# Reading a Strand-and-Loop Epitope: Substitutions in a Nanobody Against a Cupin Domain

The target is a bacterial cupin type-2 domain-containing protein, and the site poses a mixed chemical problem. A strand offers a run of small and greasy side chains, alanine, valine and two leucines, but glutamates sit close by. Next to it lies a loop with glutamine, proline and glycines, which offers little side chain to grip. A binder must bury nonpolar surface, satisfy the backbone's hydrogen-bonding groups and cope with negative charge, all at once.

The binder is a nanobody, a single antibody domain that contacts its target mainly through loops called CDRs. Structures and outcomes alike are computed, not measured: the effects described here are likely, but remain unverified predictions.

Target sequence: MPTESTDDYDHLYVTEERRTLAEAPGLRVRILGLSQSQNVPWHTHSEITDTFFCMEGPMEIHMLEPKEAVLLQPGGSYSVEPQRPHFVQGETGGACRFMVVQGVGTYDYLPLKP

Starting nanobody sequence: QVQLVESGGGLVQPGGSLRLSCAASGITISNAIVGWYRQAPGKQRELVARSPSPSNLNYADSVKGRFTISRDNDKSTVYLQMNSLKPEDTAVYYCNILSRGYSSYVYRMSWGQGTQVTVSS

A model of the two together, with the target as the first chain:
């Protein structure tokens, strides 16, 4: 079977660094770097879990359903289940760098309108 | 479980003073990092004051010498004393508490609903 494409969602938000470390059907590992004022906007994934590993930060993960927020120091990790809206930035909109493991399932990126 | 309720905001003339309070319930603040942030219309939320411990106090340059963060662990209350207020201090002020879970790398972030401070003649 043809592999699922590298997604076309990368144009939906701007990052300082976006590097795919590994990819297989249903699983993708990336490093994302956010500079000051960059973020991963509010969105959901229909099937995959996002697992974040903070490399440089701290970083913030804001979630809804229910409303919740966590701060990760470098070395911290946190998983967001499928269909849960979330938003990611460095602490107070500052810079951060993290690894994200995305799977298992078909990747999508569904922007949330407030 | 955790609730943060700010109070003490209002309308004040330039040069005036206000004292903000943040009553925390469902959380012990003695081991928490406590802080105050503010957000003016059209701007990002910015740090005003942070206290990782009662003896470690950090302030934004724009408020140093004018604002004082403090806490009362027995009352689970965080304070921000604001003196010599300027129109540029107009914003919604938010209490922020970072509480430890079982991991030293991850904090639960709790925010209050905010209290409006307006400095205007």
């Amino acid at each position: 079977m043809p592999t699922e494409s590298t997604d076309d969602y990368d144009h939906l938000y701007v990052t300082e660094e976006r590097r795919t470390l590994a990819e297989a059907p249903g699983l993708r590992v990336r490093i994302l770097g956010l500079s000051q004022s960059q973020n991963v906007p509010w969105h959901t994934h229909s099937e995959i879990t996002d697992t974040f590993f903070c490399m440089e930060g701290p970083m913030e993960i804001h979630m809804l359903e229910p409303k919740e927020a966590v701060l990760l120091q470098p070395g911290g990790s946190y998983s967001v289940e499928p269909q849960r809206p979330h938003f990611v930035q460095g602490e107070t909109g500052g810079a951060c760098r993290f690894m994200v493991v995305q799977g298992v399932g078909t990747y999508d990126y569904l922007p949330l309108k407030p | 479980q955790v609730q943060l309720v700010e109070s003490g905001g209002g309308l004040v003339q330039p040069g005036g003073s206000l004292r903000l309070s943040c009553a925390a319930s469902g959380i012990t603040i003695s081991n928490a990092i406590v802080g105050w942030y503010r957000q003016a219309p059209g701007k990002q939320r910015e740090l005003v004051a942070r206290s990782p411990s009662p003896s470690n106090l950090n302030y934004a340059d724009s408020v140093k010498g004018r604002f004082t963060i403090s806490r009362d662990n027995d009352k689970s209350t965080v304070y921000l004393q604001m003196n010599s207020l300027k129109p540029e201090d107009t914003a919604v002020y938010y209490c922020n508490i970072l509480s430890r879970g079982y991991s030293s790398y991850v904090y639960r972030m709790s925010w209050g609903q905010g209290t409006q401070v307006t400095v205007s003649s």

Residues are numbered sequentially along each chain as shown, not by an antibody scheme. In the starting model, CDR3 does most of the work. The backbones of the binder's Tyr105, Tyr107 and Met109 hydrogen-bond with the backbones of the target's Gln73, Leu71 and Ala69. The Met109 side chain rests against Glu60, Ala69, Val70 and Leu71; Tyr105 covers Gly75 and Gly76; Leu98 and Tyr107 touch Leu71, and Tyr107 also reaches Gln73; Val106 meets Leu72. In CDR2, Arg50 forms a salt bridge with Glu91. From the framework, Tyr37 touches Thr92 and Gln44 hydrogen-bonds to Ser37.

Each variant is compared with the baseline, the best design so far, and replaces it only when predicted to be better.

## Tyr105→Trp

The variant with this CDR3 substitution is about as likely to bind as the baseline, by the model, so the baseline stays. Trp105 keeps the backbone hydrogen bond with the target's Gln73 and the contact with Gly75 and Gly76, and adds contact with the Gln73 side. Elsewhere, the binder's Tyr102 gains contacts with Glu68 and Val70, while Tyr107 loses Leu71. One large aromatic ring probably does much the same job here as another.

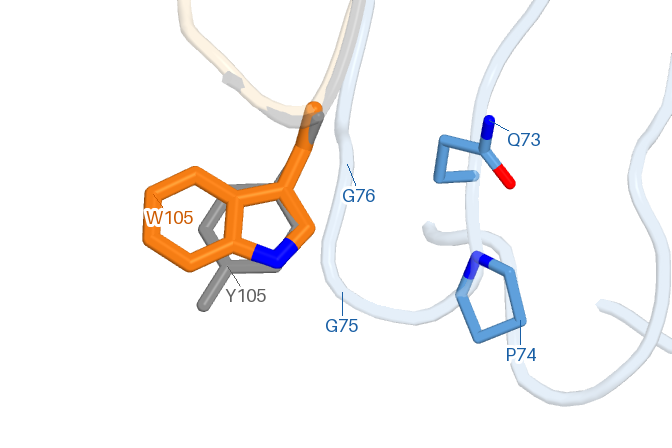
Tyr105→Trp beside target residues Gln73, Pro74, Gly75 and Gly76, with the old side chain gray, the new one orange and the target blue. Each close-up shows one of several predicted models, with close polar atoms joined by dashes; the discussion ignores those that don't recur across predictions.

## Met109→Arg

This substitution is predicted to weaken binding greatly, and the baseline is kept. Met109 lies against the target's Glu60, Ala69, Val70 and Leu71; for Arg109 the model settles on no dependable placement. Although a glutamate is near, a charged side chain probably suits the largely nonpolar surroundings less well than methionine does.

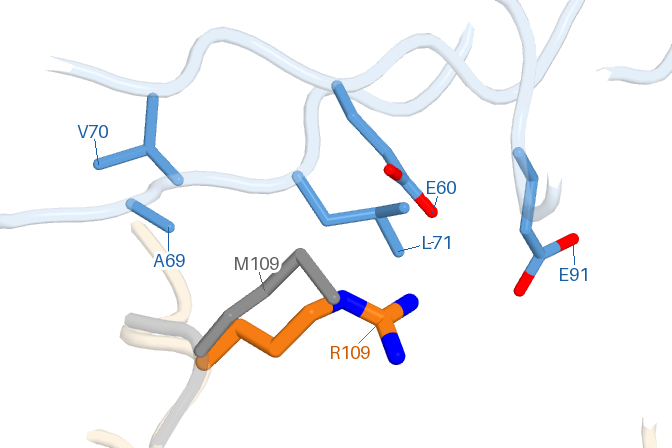
Met109→Arg laid onto the earlier design's pose, with target residues Glu60, Ala69, Val70, Leu71 and Glu91.

## Arg50→Lys + Leu98→Val + Tyr105→Asp

Together these make a poorer predicted binder, and none is adopted. Lys50 only grazes the target's Glu91, where Arg50 formed a salt bridge, and the shorter Val98 hardly meets Leu71. Asp105 keeps its backbone hydrogen bond with Gln73 but loses Gly76. New Tyr102 contacts with Glu68 and Val70, and a Val106 contact with Gly76, do not offset the change. The weakened charge pairing and lost nonpolar contact may both matter, but the variant cannot separate them.

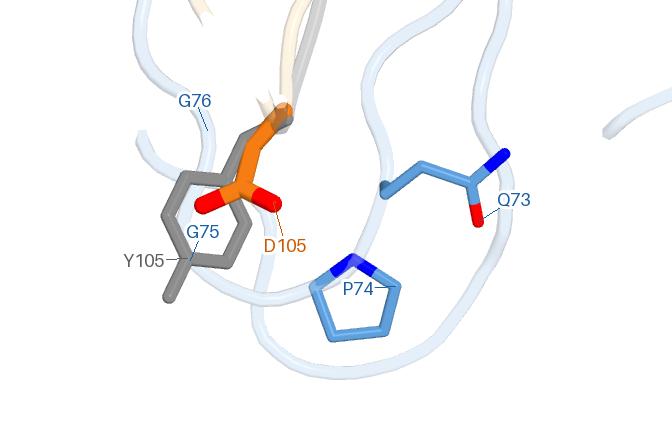
Tyr105→Asp beside target residues Gln73, Pro74, Gly75 and Gly76.

## Arg50→Tyr + Ser104→His + Met109→Phe

By the model, this variant is far less likely to bind than the baseline, which stands. None of the three new side chains has a trustworthy modelled position. What is at stake is clearer: Arg50's salt bridge with the target's Glu91, and Met109's contacts around Ala69 and Leu71. Ser104 has only a marginal contact with Gln73 to lose. Tyrosine cannot replace arginine's positive charge, a plausible part of the loss, though the joint result assigns no blame.

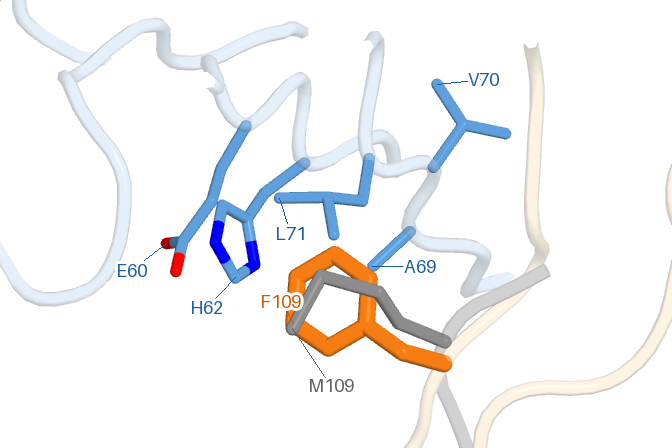
Met109→Phe beside target residues Glu60, His62, Ala69, Val70 and Leu71.

## Met109→Val

This single substitution gives a poorer predicted binder, so Met109 remains. Val109 retains the backbone hydrogen bond with the target's Ala69 and touches Ala69 and Val70, but no longer reaches Glu60 or Leu71. Contacts made by the binder's Tyr37, Arg50 and Leu98 also disappear, while Val106 gains Gly76. Valine is nonpolar but shorter, so it probably fills less of the space that methionine occupies.

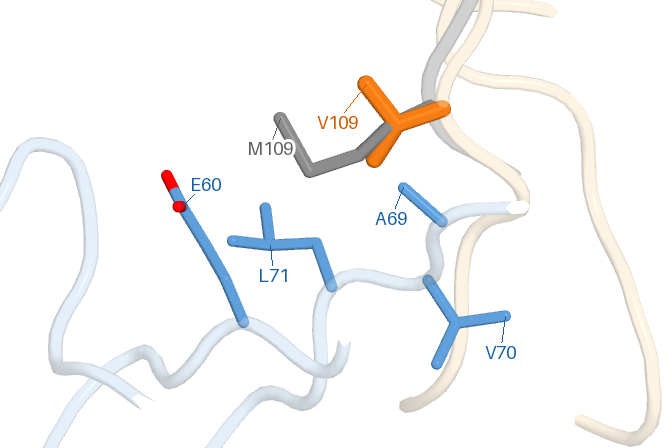
Met109→Val beside target residues Glu60, Ala69, Val70 and Leu71.

## Ser99→Glu

The substitution is predicted to strengthen binding, and Glu99 enters the baseline. Neither the old serine nor the new glutamate, in CDR3, has a steady contact with the target. The contacts therefore do not explain the gain, and the added negative charge offers no obvious reason at a site that already contains glutamates.

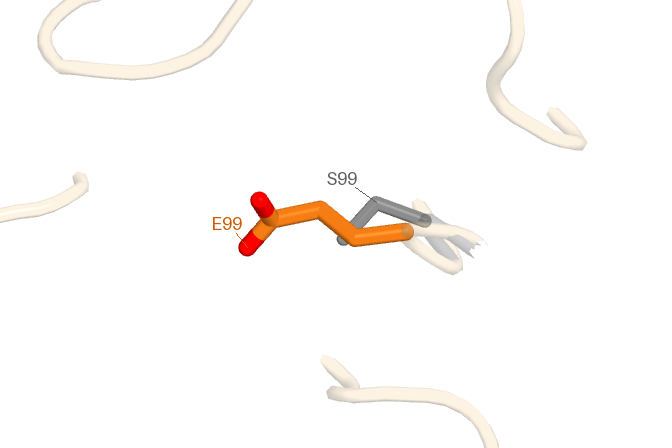
Ser99→Glu in CDR3, with no target residue close enough to be drawn.

## Tyr105→Asn + Val106→Ser

The pair is predicted to bind about as well as the baseline, and neither is carried forward. Asn105 keeps the backbone hydrogen bond and side-chain contact with the target's Gln73 but gives up Gly75 and Gly76. Ser106, like Val106 before it, makes only fringe contacts, and Tyr107 loses its touch on Leu71. The retained backbone bond may help explain why so little changes.

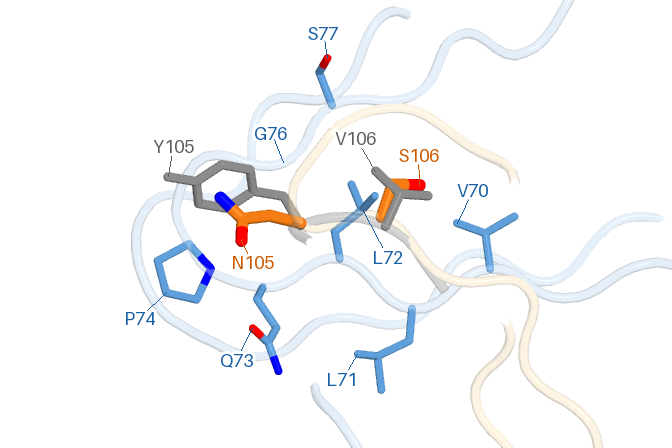
Tyr105→Asn and Val106→Ser beside target residues Val70, Leu71, Leu72, Gln73, Pro74, Gly76 and Ser77.

## Tyr105→Ala

Cutting this side chain back to a methyl group leaves predicted binding roughly level, and Tyr105 stays in the baseline. Ala105 loses the ring's contacts with the target's Gln73, Gly75 and Gly76, yet its backbone still hydrogen-bonds with Gln73. This isolated substitution suggests that the tyrosine side chain adds little to the prediction.

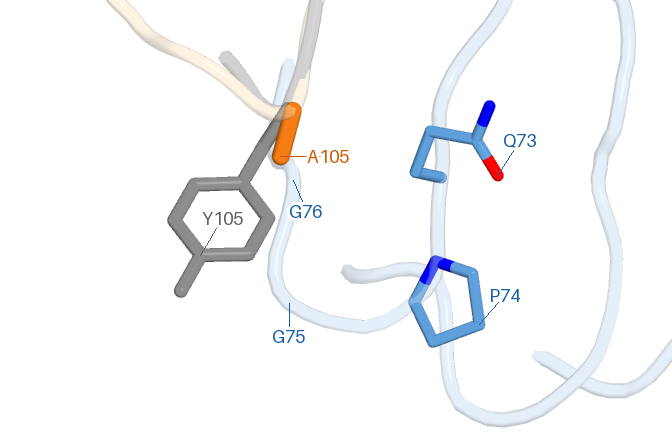
Tyr105→Ala beside target residues Gln73, Pro74, Gly75 and Gly76.

## Pro52→Ile + Tyr105→Trp

This variant is neither a clearly better nor a clearly poorer predicted binder, and the baseline is unchanged. Residue 52, in CDR2, has no steady target contact as proline or isoleucine. Trp105 preserves the contacts of Tyr105, and its side chain adds a hydrogen bond to the backbone of the target's Pro74. That extra bond brings no visible benefit, perhaps because position 105 depends little on its side chain.

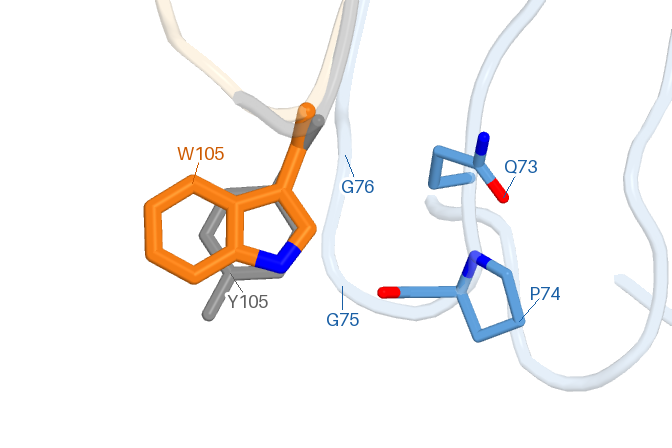
Tyr105→Trp, from the variant that also carries Pro52→Ile, beside target residues Gln73, Pro74, Gly75 and Gly76.

## Met109→Tyr

By the model, the variant is much less likely to bind, and Met109 is retained. Yet Tyr109 keeps the backbone hydrogen bond with the target's Ala69 and the contacts with Glu60, Ala69 and Leu71, while adding Val70 and a hydrogen bond to Glu60. The contacts do not explain the result; on paper they look richer. Methionine's flexible, nonpolar chain may simply suit this place better than a rigid ring with a polar hydroxyl.

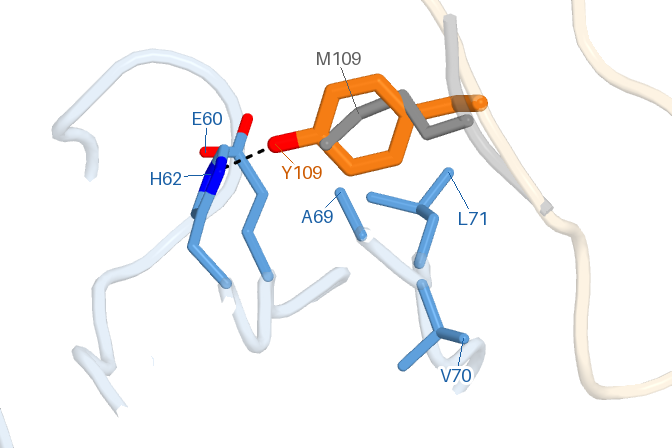
Met109→Tyr beside target residues Glu60, His62, Ala69, Val70 and Leu71.

## Tyr105→Thr + Met109→Lys

Predicted binding is greatly weakened by this pair, and the baseline stands. Neither new side chain is placed reliably. Tyr105 had covered the target's Gln73, Gly75 and Gly76, while Met109 had touched Glu60, Ala69 and Leu71. Placing lysine's charge among mostly nonpolar neighbors is a likely source of trouble, although the pair does not isolate it.

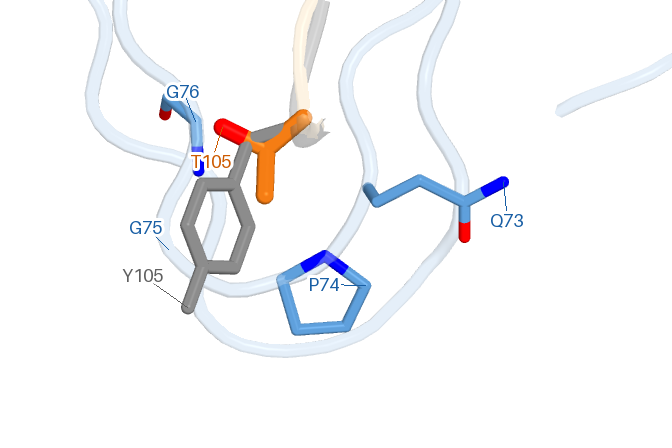
Tyr105→Thr beside target residues Gln73, Pro74, Gly75 and Gly76.

## Pro52→Ile + Ser104→Pro

The model rates this pair a better predicted binder, and both substitutions join the baseline. Residue 52 has no steady contact before or after, and Pro104 gives up only serine's marginal touch on the target's Gln73. The contacts leave the gain unexplained. Proline does restrict backbone flexibility, which might favor a useful CDR3 shape, but the credit cannot be divided.

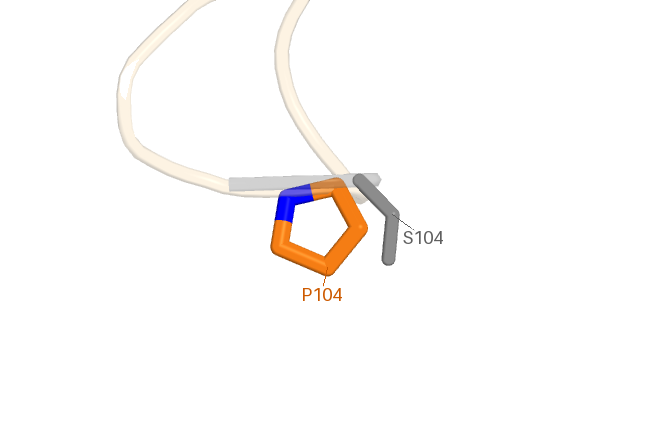
Ser104→Pro in CDR3, with no target residue close enough to be drawn.

## Ser53→Thr + Tyr102→Gly

These substitutions, in CDR2 and CDR3, leave the variant about as likely to bind, by the model, and the baseline is kept. Neither position has a steady target contact in the baseline or the variant. With no contact lost or gained at either one, a level result is unsurprising.

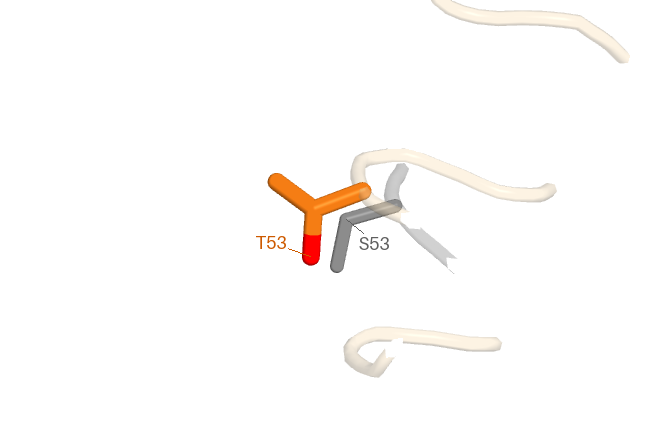
Ser53→Thr in CDR2, with no target residue close enough to be drawn.

## Arg50→Asn + Leu98→Ala + Tyr107→Leu

The trio makes a far poorer predicted binder and is not adopted. Asn50 loses the salt bridge with the target's Glu91, and Ala98 no longer reaches Leu71. Leu107 keeps its backbone hydrogen bond with Leu71, but its side chain now touches Gln73 instead. The framework's Gln44 also loses a hydrogen bond to Gln36. Loss of charge pairing and nonpolar contact fits the decline, without showing which substitution dominates.

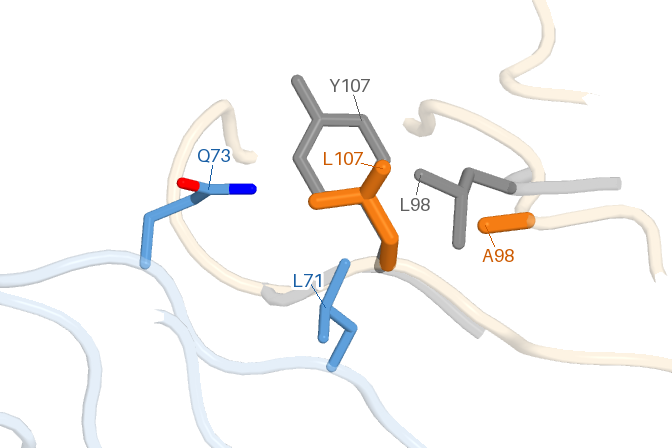
Tyr107→Leu and Leu98→Ala beside target residues Leu71 and Gln73.

## Leu98→Gln + Tyr105→Asp + Tyr107→Trp

This combination is predicted to weaken binding severely, so the baseline persists. The model places none of the new side chains with confidence. In the baseline, Leu98 and Tyr107 both touch the target's Leu71, and Tyr105 covers Gln73 and the glycines. Polar glutamine is probably a poor substitute for leucine beside another leucine, but the other two substitutions may contribute.

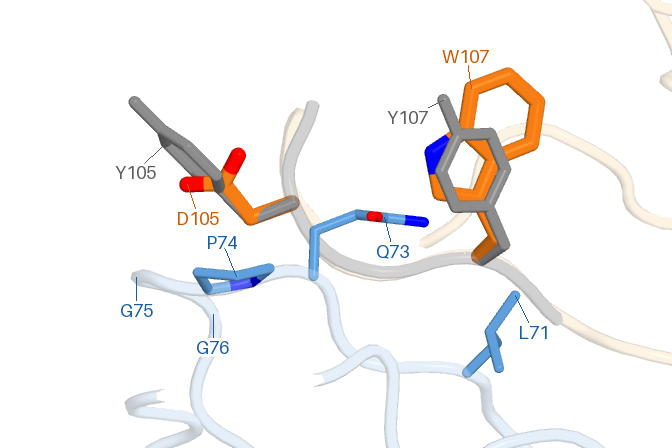
Tyr105→Asp and Tyr107→Trp beside target residues Leu71, Gln73, Pro74, Gly75 and Gly76.

## Asn56→Arg + Arg100→Pro + Gly101→Leu

The three together are predicted to strengthen binding, and all enter the baseline. Arg56 and Pro100 have no steady target contact, and Leu101 only brushes Val70 and Tyr78. Nearby, the side chain of the binder's Tyr102 gains a hydrogen bond to the backbone of the target's Ser77, and Val106 shifts from Leu72 to Gly76. Gln44 loses its bond to Ser37. The new Tyr102 bond may contribute, but which substitution brings it about is unresolved.

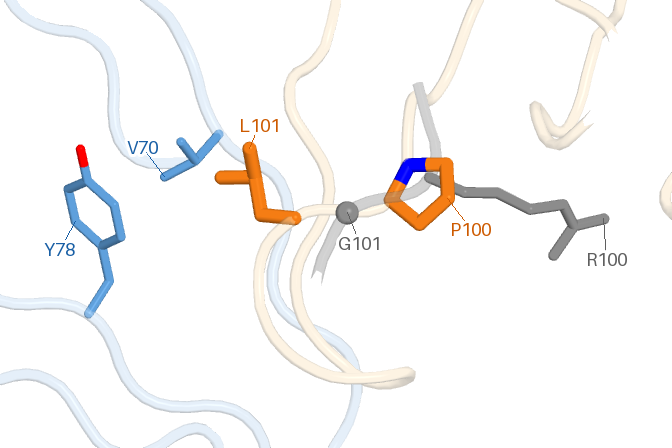
Gly101→Leu and Arg100→Pro beside target residues Val70 and Tyr78.

## Arg50→Thr + Tyr105→Trp + Arg108→Met

By the model, this variant is less likely to bind, and none of its substitutions is kept. Thr50 has no steady contact with the target's Glu91, so the salt bridge is gone. Trp105 reproduces the contacts of Tyr105, and Met108 touches Glu68 and Val70 more firmly than Arg108 does. Losing the charge pair is the likeliest reason, though Arg108→Met cannot be excluded.

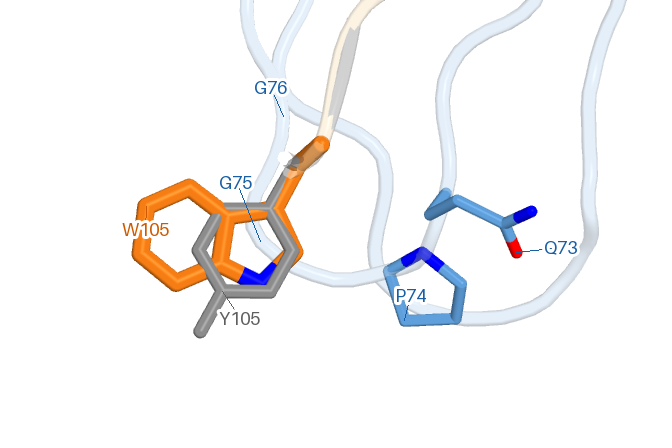
Tyr105→Trp beside target residues Gln73, Pro74, Gly75 and Gly76.

## Arg50→Lys + Leu98→Val + Tyr107→Val

This trio is a much poorer predicted binder, and the baseline remains in place. Lys50 has no steady contact with the target's Glu91, and Val98 none with Leu71. Val107 retains both its backbone hydrogen bond and its side-chain contact with Leu71. Contacts from Tyr37 and Gln44 vanish, while Val106 gains Leu72. Lysine carries the same charge as arginine, so charge alone does not seem to secure the salt bridge.

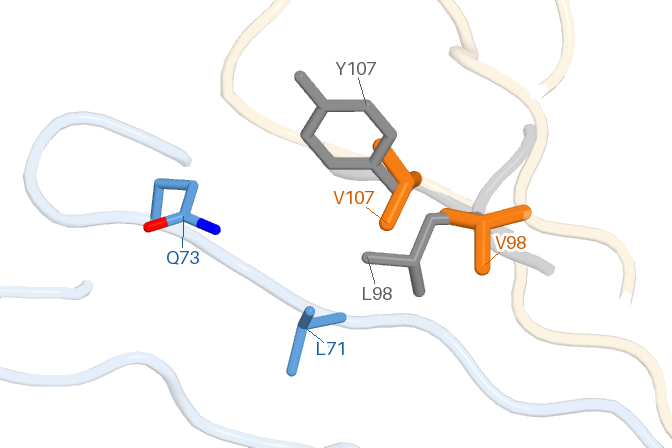
Tyr107→Val and Leu98→Val beside target residues Leu71 and Gln73.

## The final design

The best design overall carries Pro52→Ile, Asn56→Arg, Ser99→Glu, Arg100→Pro, Gly101→Leu and Ser104→Pro. It is a far better predicted binder than the starting nanobody.

Final nanobody sequence: QVQLVESGGGLVQPGGSLRLSCAASGITISNAIVGWYRQAPGKQRELVARSISPSRLNYADSVKGRFTISRDNDKSTVYLQMNSLKPEDTAVYYCNILEPLYSPYVYRMSWGQGTQVTVSS

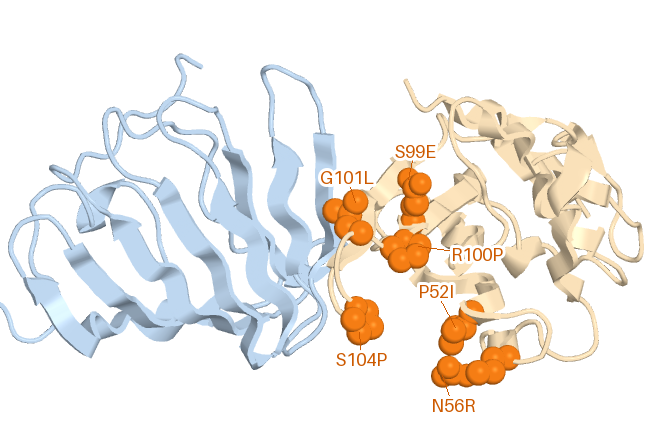
The whole final complex, with the target pale blue, the binder pale orange and the side chains that differ from the start shown as orange spheres.

## What this target wants from a binder

The predictions favor a CDR3 whose backbone pairs with the target's Ala69, Leu71 and Gln73, with well-chosen side chains around it. Position 109 is the most demanding: methionine, long, flexible and nonpolar, is favored over everything tried. Valine is poorer alone, arginine and tyrosine much poorer alone, and phenylalanine and lysine appear only in much poorer combinations.

Arginine is favored at position 50, facing Glu91, and leucine at position 98, facing Leu71. Every variant that replaces either is predicted to be poorer, but always in company, so their separate weights remain uncertain. The same caution applies to Tyr107, whose replacements appear only in much poorer combinations.

Position 105 is permissive. Tryptophan and alanine each hold level alone, which points to the backbone hydrogen bond with Gln73 as the part worth preserving. Position 102 tolerates glycine when it has no target contact; in the final model its tyrosine bonds to Ser77 and touches Tyr78, and glycine is untried in that setting.

The gains come from positions with little or no direct contact: glutamate at 99 alone, and the others only in groups. The predictions therefore favor keeping the central contacts intact and exploring the residues around them, while avoiding charge or a shortened side chain at 109 and the loss of Arg50 or Leu98. Richer contacts alone are no guarantee, as Met109→Tyr shows.